The target is an RNA-binding S4 domain-containing protein from a Kordiimonadaceae bacterium.

Target sequence: MSDILSTQRIDVWLWYGRFYKTRSLATKMVRGGKVRLNGKVCKKTSTPVSAEDVLIFSRADDLLIVKIRAFALRRGPASDAQNLYEDLTPVLEKRETKKVIFTSNRERGAGRPTKNERRAIDRLMNRK

Starting minibinder: HLSFKERVKIILIIFSAIILRITNMLDKQEERGYVTEEEREENRRAIILVERIMAILRMIIRALERRGDDEELLEHTKEDYEESKQLKRRAEQ

Co-folded model of the target and the binder:
């Protein structure tokens, strides 16, 4: 029954999604600037989040990008938690990050894109 | 089949993830109060990567200015550029 909740506190949502083991840890991570909402750092732990919002946040040794789908009324099992979000991490890392950013790691042209990066940007920008 | 603006939004999310990773690295160094030699090398690589992000953001800003059809996305992109610049300064210290 998710139609009652149209928003939820960001720290609670992260806890219900089982991204952090405890509510207190989720709160600490938000307060510590380790969570970004729609690309912007979010330190206010009570910030309401909505469906389609994108969260970027850290766990121990990895970083996740998720899109919010739904809101639980309580913290359920892992199988239910997976229904709360769409994991964007593999798709985004596989296509755009690898092509645009990591192809330039070997170059020292600081502050200016190479011709290859410009071509990749042009393809992404879809010049028609 | 993604529109231009949708592609920009995806790029900004990817860049935001990279910026968060670098921020976490620098935060950890500052909390400890010292930087290892391995971390100095990581910081140099981070600076190069942030400079790349800034260069791409400048190109996106120019493209959005030419189109003139999404002031909100333009302002968001400019804010990301400024954040990246501040992060570069942190990494250089």
């Amino acid at each position: 029954m998710s139609d009652i909740l149209s928003t939820q506190r960001i720290d609670v949502w992260l806890w219900y999604g089982r991204f952090y083991k405890t509510r207190s840890l989720a709160t600490k991570m938000v307060r510590g600037g380790k969570v970004r909402l729609n690309g912007k750092v979010c330190k206010k732990t009570s910030t309401p989040v909505s469906a389609e919002d994108v969260l970027i946040f850290s766990r121990a040794d990895d970083l996740l990008i998720v899109k919010i789908r739904a809101f639980a009324l309580r913290r359920g099992p892992a199988s239910d938690a997976q229904n709360l979000y769409e994991d964007l991490t593999p798709v985004l890392e596989k296509r755009e990050t690898k092509k645009v950013i990591f192809t330039s790691n070997r170059e020292r042209g600081a502050g200016r894109p190479t011709k290859n990066e410009r071509r990749a940007i042009d393809r992404l920008m879809n010049r028609k | 089949h993604l529109s231009f603006k949708e592609r920009v939004k995806i790029i900004l999310i990817i860049f935001s993830a990279i910026i968060l990773r670098i921020t976490n690295m620098l935060d950890k160094q500052e909390e400890r109060g010292y930087v290892t030699e391995e971390e100095r090398e990581e910081n140099r690589r981070a600076i190069i990567l942030v400079e790349r992000i800034m260069a791409i953001l400048r190109m996106i800003i120019r493209a959005l200015e030419r189109r003139g059809d999404d002031e909100e996305l333009l302002e968001h992109t400019k804010e990301d550029y400024e954040e990246s610049k501040q992060l570069k300064r942190r990494a250089e210290q």

All structures and changes in binding described here are computed predictions, not measurements.

The first mutant carries A17->R, at a helix 1 alanine that only grazes target I56, L63 and I65. Flagging this swap: predicted binding is far looser than for the starting design, which remains the incumbent. No reliable pose emerges. A long, charged side chain probably fits poorly beside this hydrophobic patch.

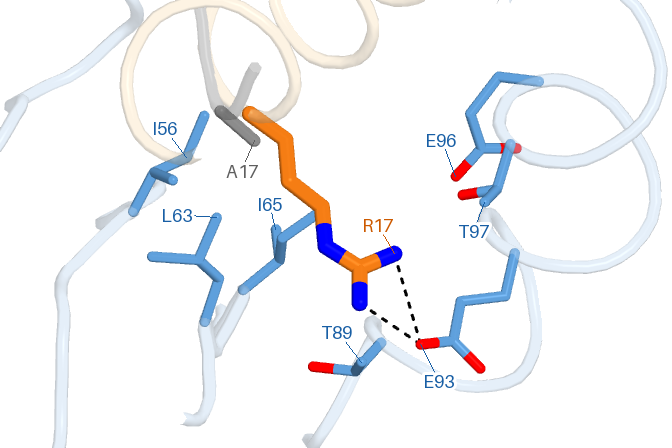
A17->R, with the old side chain in gray, the new one in orange and target residues, including I56, L63 and I65, in blue. In every panel, a dashed line is a polar contact in that particular model; the text goes by what most predictions agree on, which may be fewer bonds.

The next mutant combines I14->V, S16->A and E83->Q. Binder I14 rests on target L92, E96 and T97, S16 hydrogen-bonds to target R36 and the G39 backbone, and E83 forms a salt bridge with R36. With these swaps, the complex is expected to form far less readily. The binder cannot be placed with confidence. Weakening the polar network around R36 is a plausible cause, though the swaps cannot be separated.

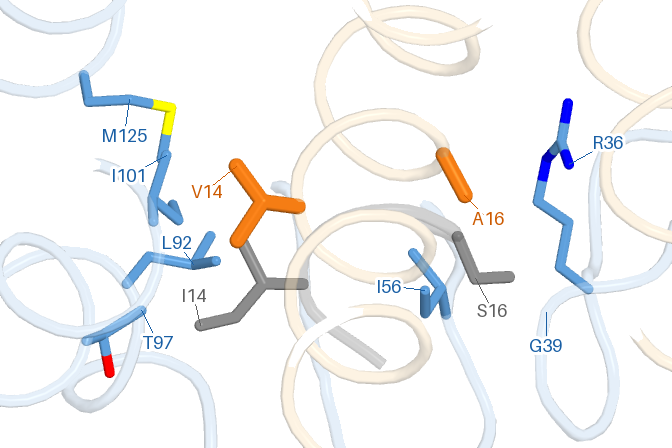
I14->V and S16->A near target R36, G39, L92 and T97.

S16->P, I60->V and E83->D change the same partners of target R36, plus a helix 2 isoleucine lying against target M125. Predicted binding strength seems far lower than for the incumbent, and no dependable pose results. Proline removes the hydroxyl and can distort a helix, while the other swaps shorten contacting side chains, so any of them could contribute.

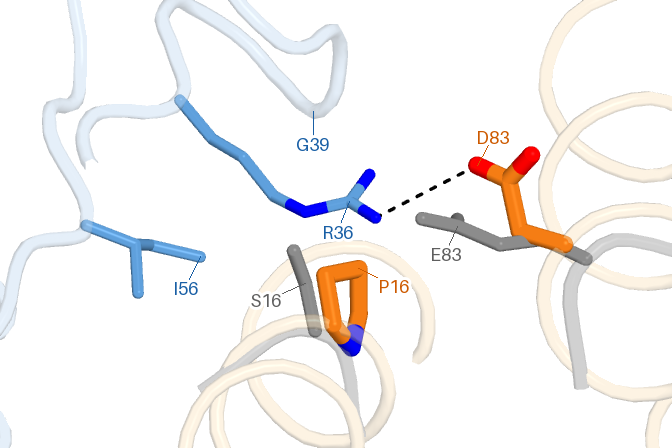
S16->P and E83->D with target R36, G39 and I56.

L20->I alters a helix 1 leucine nestled among target K34, R36, I56, F57 and L63. Here is the call: predicted binding is sharply down. The model settles on no clear complex. Isoleucine is just as large and similarly hydrophobic but branches closer to the backbone, which suggests that this pocket selects for shape.

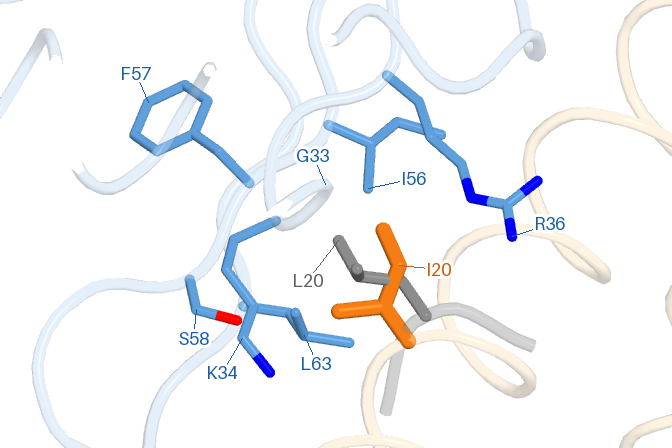
L20->I among target K34, R36, I56, F57 and L63.

I11->R replaces a helix 1 isoleucine that leans on target L124. Flag on this swap: predicted affinity gain, and the mutant becomes the incumbent. The pose shifts, bringing binder R11 and I14 against target V100 and binder E42 into a salt bridge with target R127. Binder F4, R7 and I13 stop packing against target M125, L124 and I56, respectively. Arginine can pack through its aliphatic stem while leaving its charge in water, but the benefit may lie in the wider rearrangement.

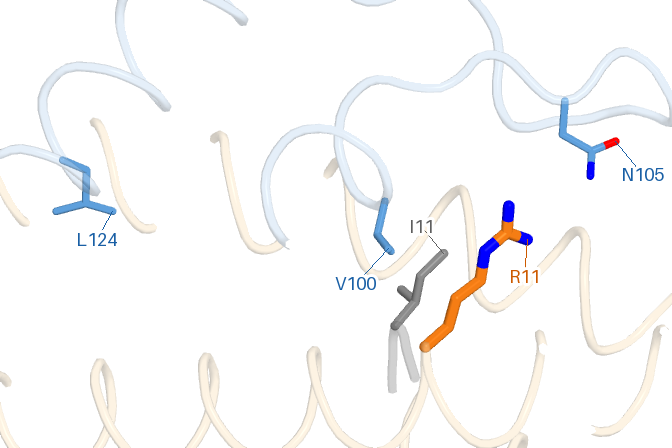
I11->R with target V100, N105 and L124.

T23->E, I56->T and M59->R come together. In the shifted pose, binder T23 brushes target R36, binder I56 sits on target I101, and binder M59 meets target N105 and R108. Flagging the trio: predicted binding is tighter than for the incumbent, so all three are carried forward with R11. E23 forms a salt bridge with R36, while T56 only skims target V100 and I101, and R59 target T103 and S104. Binder I13 regains target I56, and binder E42 loses target R127. The new charge pair is an attractive explanation, but no mutant isolates it.

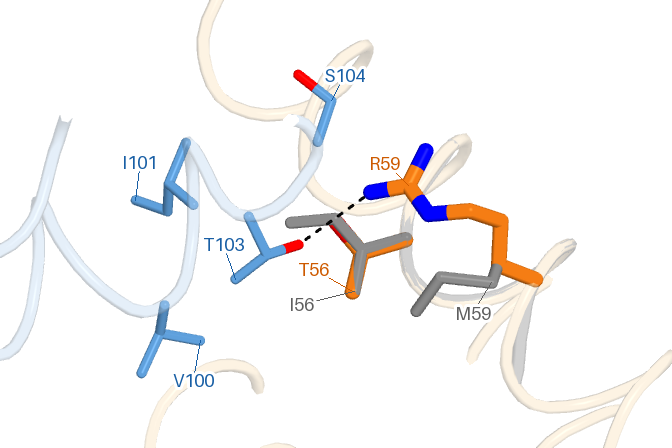
Binder swaps M59->R and I56->T beside target V100, I101, T103 and S104, with the old binder laid onto the new pose.

K28->L changes a helix 1 lysine with no lasting target contact. If the binder takes this swap, the complex is predicted to form less readily. Leucine does not engage the target either, and binder I13 slips off target I56. The contacts at position 28 do not explain the loss.

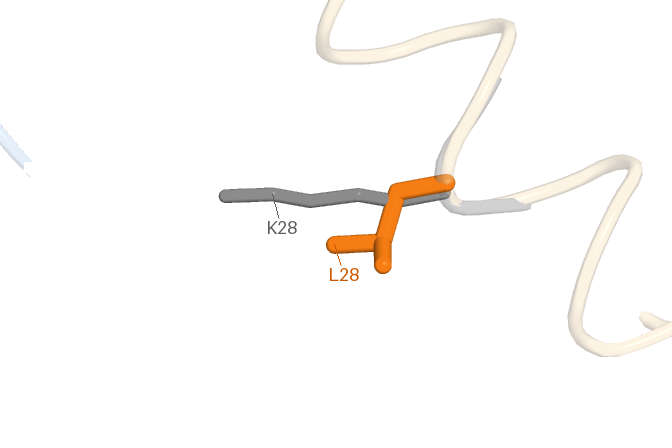
K28->L, with the old binder overlaid and no target residue close enough to draw.

Another mutant joins L20->Q, K28->M and E83->M. Binder L20 fills the pocket of target K34, I56, F57 and L63, K28 has no steady partner, and E83 pairs with target R36. Computed binding strength seems far lower than for the incumbent, with no trustworthy pose. A polar amide in the pocket and the missing charge at 83 are both likely liabilities.

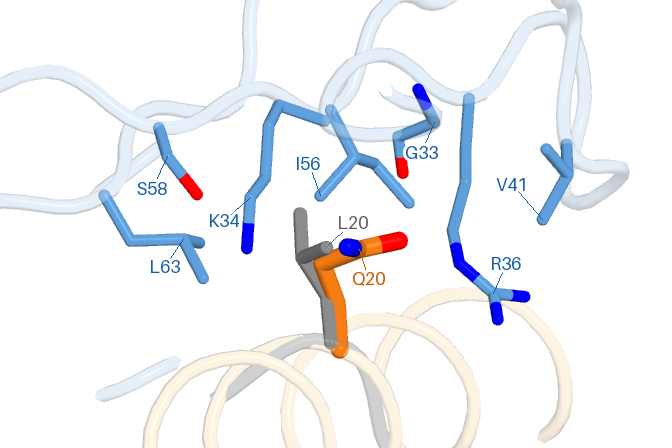
L20->Q laid onto the incumbent's pose, near target K34, R36, I56 and L63.

L2->D, R7->Q and I19->Q affect lightly engaged positions. Binder L2, in a loop, grazes target I121, M125 and R127; on helix 1, R7 now has no stable contact and I19 brushes target R36. The call here is that predicted binding is steeply down. D2 and Q7 find no steady partner, Q19 still brushes R36, and the pose shifts, parting binder I13 from target I56. These contacts do little to explain so large a drop.

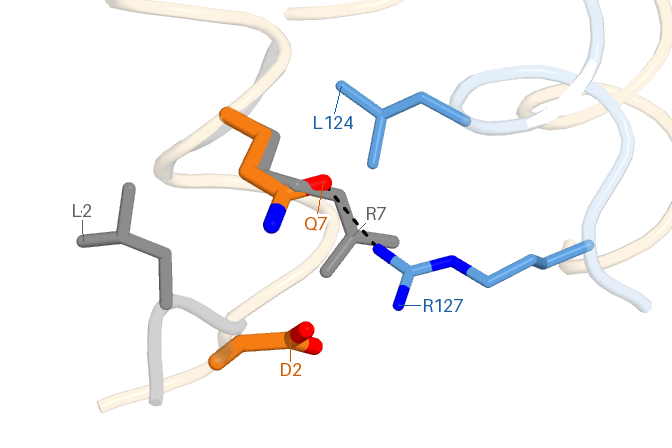
L2->D and R7->Q with target L124 and R127, the old binder overlaid on the new pose.

I13->Q, L20->M and D27->H run along one face of helix 1. Binder I13 covers target I56 and I65, L20 occupies its pocket, and D27 forms a salt bridge with target K34. Flag on this set: large predicted affinity loss. No convincing pose is found. Hydrophobic cover, pocket fit and charge pairing may all suffer, so methionine alone cannot be blamed.

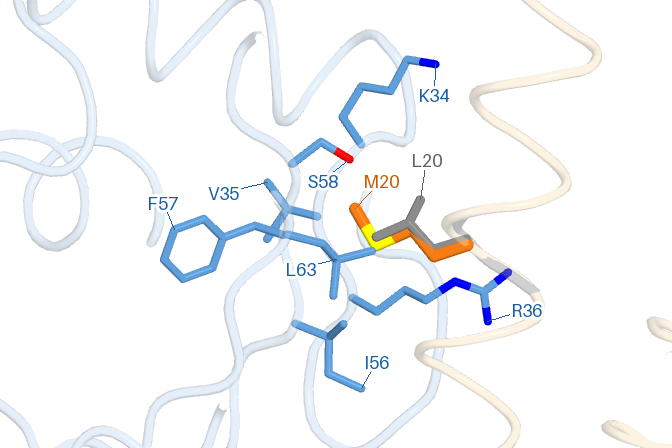
L20->M laid onto the incumbent's pose, among target K34, I56, F57 and L63.

L20->F puts an aromatic ring in place of the leucine touching target K34, I56, F57 and L63. Flagging this mutant: modelled binding is far looser than for the incumbent. Phenylalanine keeps those neighbors and binder A17 gains target L63, but binder I13 leaves target I56. The hydrogen bonds from binder S16 to target R36 and from binder N24 to target K34 also disappear. The ring apparently fits only at the expense of the surrounding interactions.

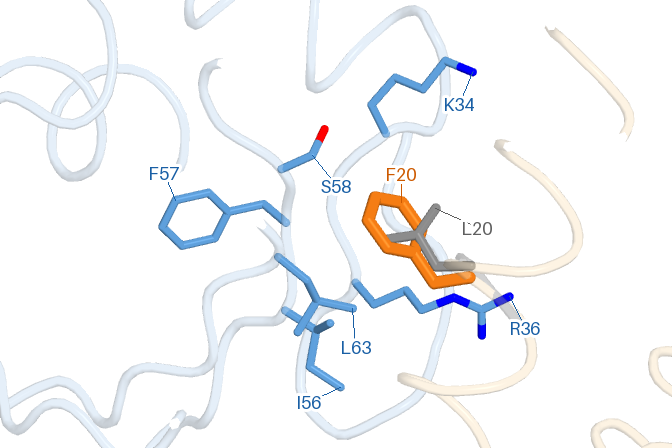
L20->F among target K34, I56, F57 and L63, with the old binder overlaid.

E83->D shortens the helix 3 glutamate that pairs with target R36. With this swap, the complex is expected to form much less readily. D83 holds no steady contact and binder S16 loses its hydrogen bond to R36, although binder R21 picks up target M125. Charge alone seems insufficient: glutamate's reach may hold R36 where the serine can also meet it.

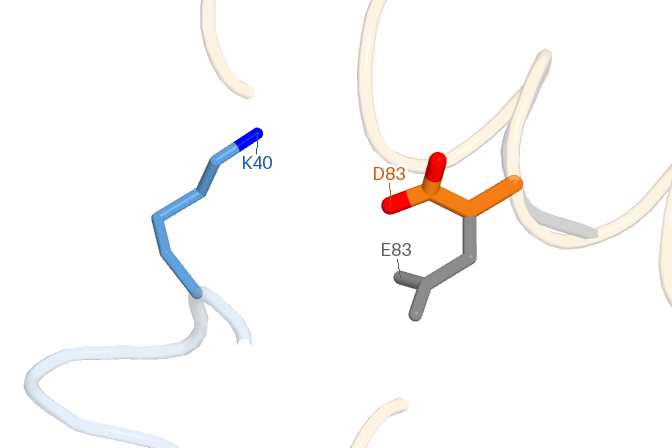
E83->D near target K40, with the old binder laid onto the new pose.

I10->R, S16->N and T56->L follow. Binder I10 lies on target L124 and M125, S16 bonds to target R36 and G39, and T56 skims target V100 and I101. Predicted binding strength seems lower than for the incumbent. R10 instead forms a salt bridge with target E96, L56 packs against I101, and N16 keeps the R36 bond but not the one to the G39 backbone. The new contacts may not repay the loss of that bond and of the I10 packing.

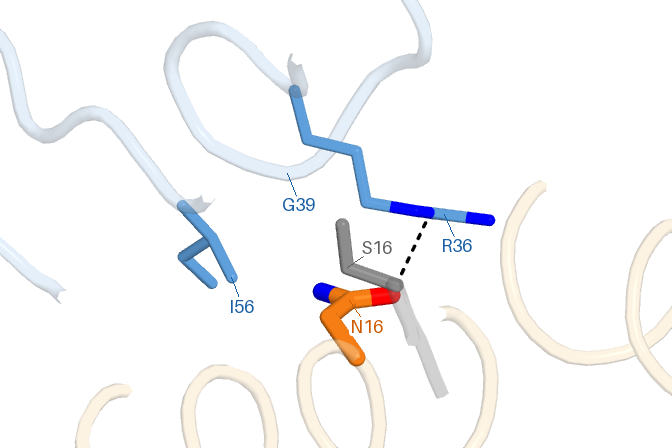
S16->N with target R36, G39 and I56.

L2->Q, R7->Q and S16->R change the binder's loop leucine near target M125, its unengaged arginine, and the serine bonded to target R36 and G39. The call for these swaps: predicted binding is far down. The binder's placement is left unresolved. An arginine at 16 could crowd and repel R36, though R7->Q also appears in an earlier steep loss and cannot be cleared.

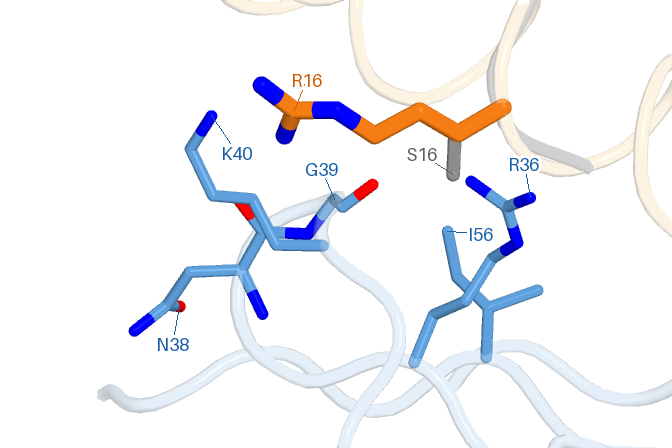
S16->R laid onto the incumbent's pose, beside target R36, N38, G39 and K40.

M25->E, T56->L and A91->L span the three helices. Binder M25 and A91 lack steady contacts, and T56 lightly touches target V100 and I101. Flag on the combination: large computed affinity loss. E25 pairs with target R127, L56 rests on I101, and L91 stays unengaged. Other contacts appear, including binder I18 on target L124, but binder I13 and S16 lose their packing against target I56 and G39. The lost packing may matter more than the additions, but the responsible swap is unclear.

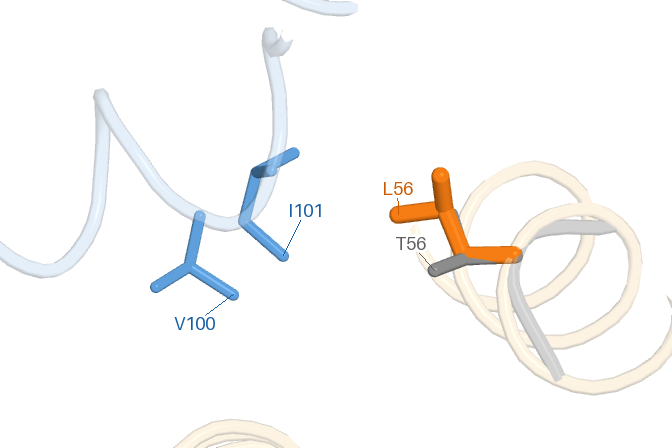
T56->L beside target V100 and I101, with the old binder overlaid.

A17->L enlarges the helix 1 alanine, which now sits against target L92. Flagging this swap: expected binding is far looser than for the incumbent, and no credible pose forms. Since hydrophobic leucine fares as arginine does in the starting design, the likeliest constraint is space.

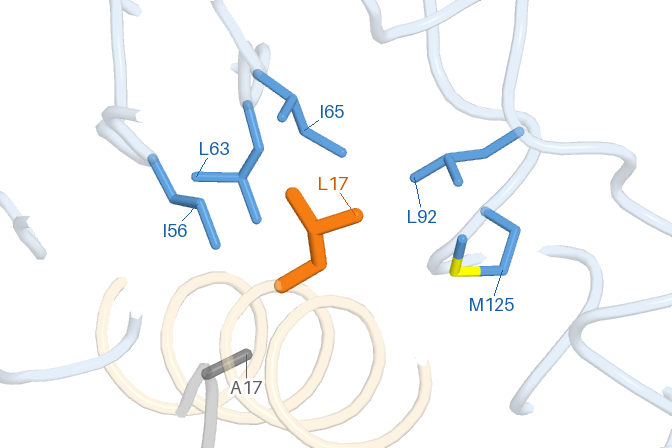
A17->L near target I56, L63, I65 and L92.

E83->L exchanges a salt-bridge partner of target R36 for a hydrophobic residue. If the binder undergoes this swap, the complex is predicted to form far less readily. Leucine merely grazes R36, and new contacts from binder R21 to target M125 and from binder E38 to target R123 do not compensate. Together with the aspartate result, this suggests that position 83 needs both charge and length.

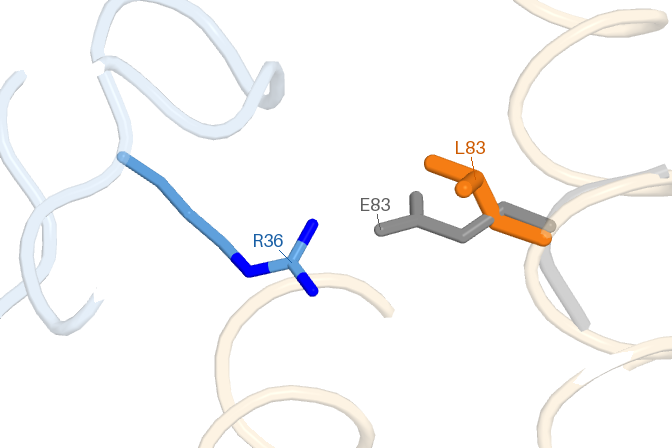
E83->L beside target R36, with the old binder laid onto the new pose.

E79->D shortens the helix 3 glutamate that forms a salt bridge with target K40. Predicted binding strength seems level with the incumbent, which is retained. Aspartate keeps the bridge, perhaps because the flexible lysine, on a target loop, can follow a shorter partner.

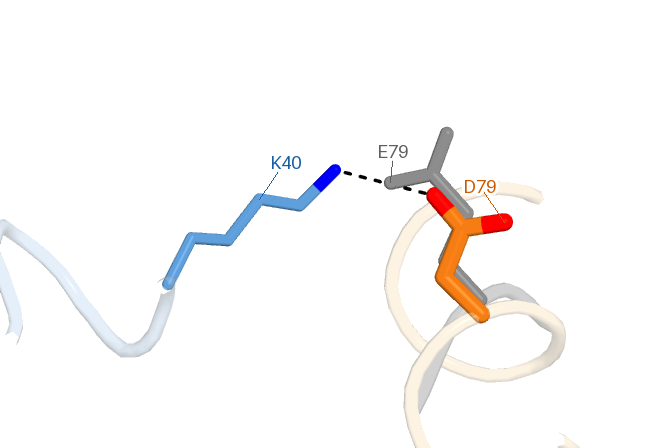
E79->D beside target K40.

The best design overall carries I11->R, T23->E, I56->T and M59->R. Its interface is modelled with confidence, and it is predicted to bind far better than the start.

Final sequence: HLSFKERVKIRLIIFSAIILRIENMLDKQEERGYVTEEEREENRRAIILVERIMATLRRIIRALERRGDDEELLEHTKEDYEESKQLKRRAEQ

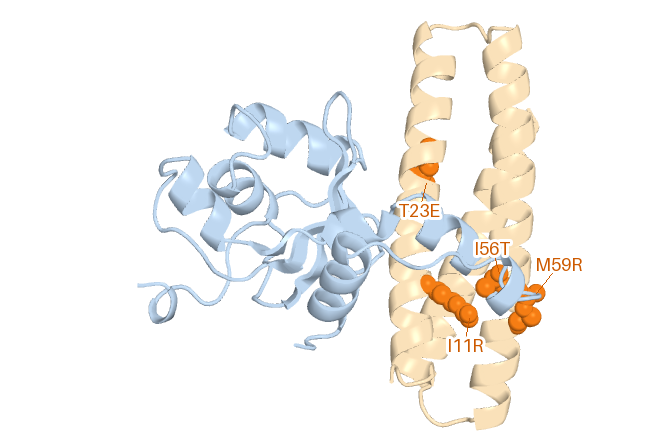
The whole final complex, with the target pale blue, the binder pale orange and side chains that differ from the start as orange spheres.

The predictions favor a binder whose helix 1 fits closely over the target's hydrophobic strand residues I56, F57, L63 and I65. That means leucine at binder position 20, a small residue such as alanine at 17, and probably isoleucine at 13, whose contact with target I56 disappears in several weaker mutants but also in one improved one. Around target R36, they favor glutamate at binder position 83 and, on evidence from combined swaps only, serine at 16 and glutamate at 23. Binder N24 and D27 supply polar partners for target K34, and either acid at 79 serves target K40.

Elsewhere, arginine is favored at binder position 11, where it joins F15, I18 and R52 along target V100 to F102, while binder I10 covers target L124 and M125. The predictions argue against bulk at 17, a different shape at 20, a shorter or uncharged residue at 83, and assuming that a position without steady contacts is free to change.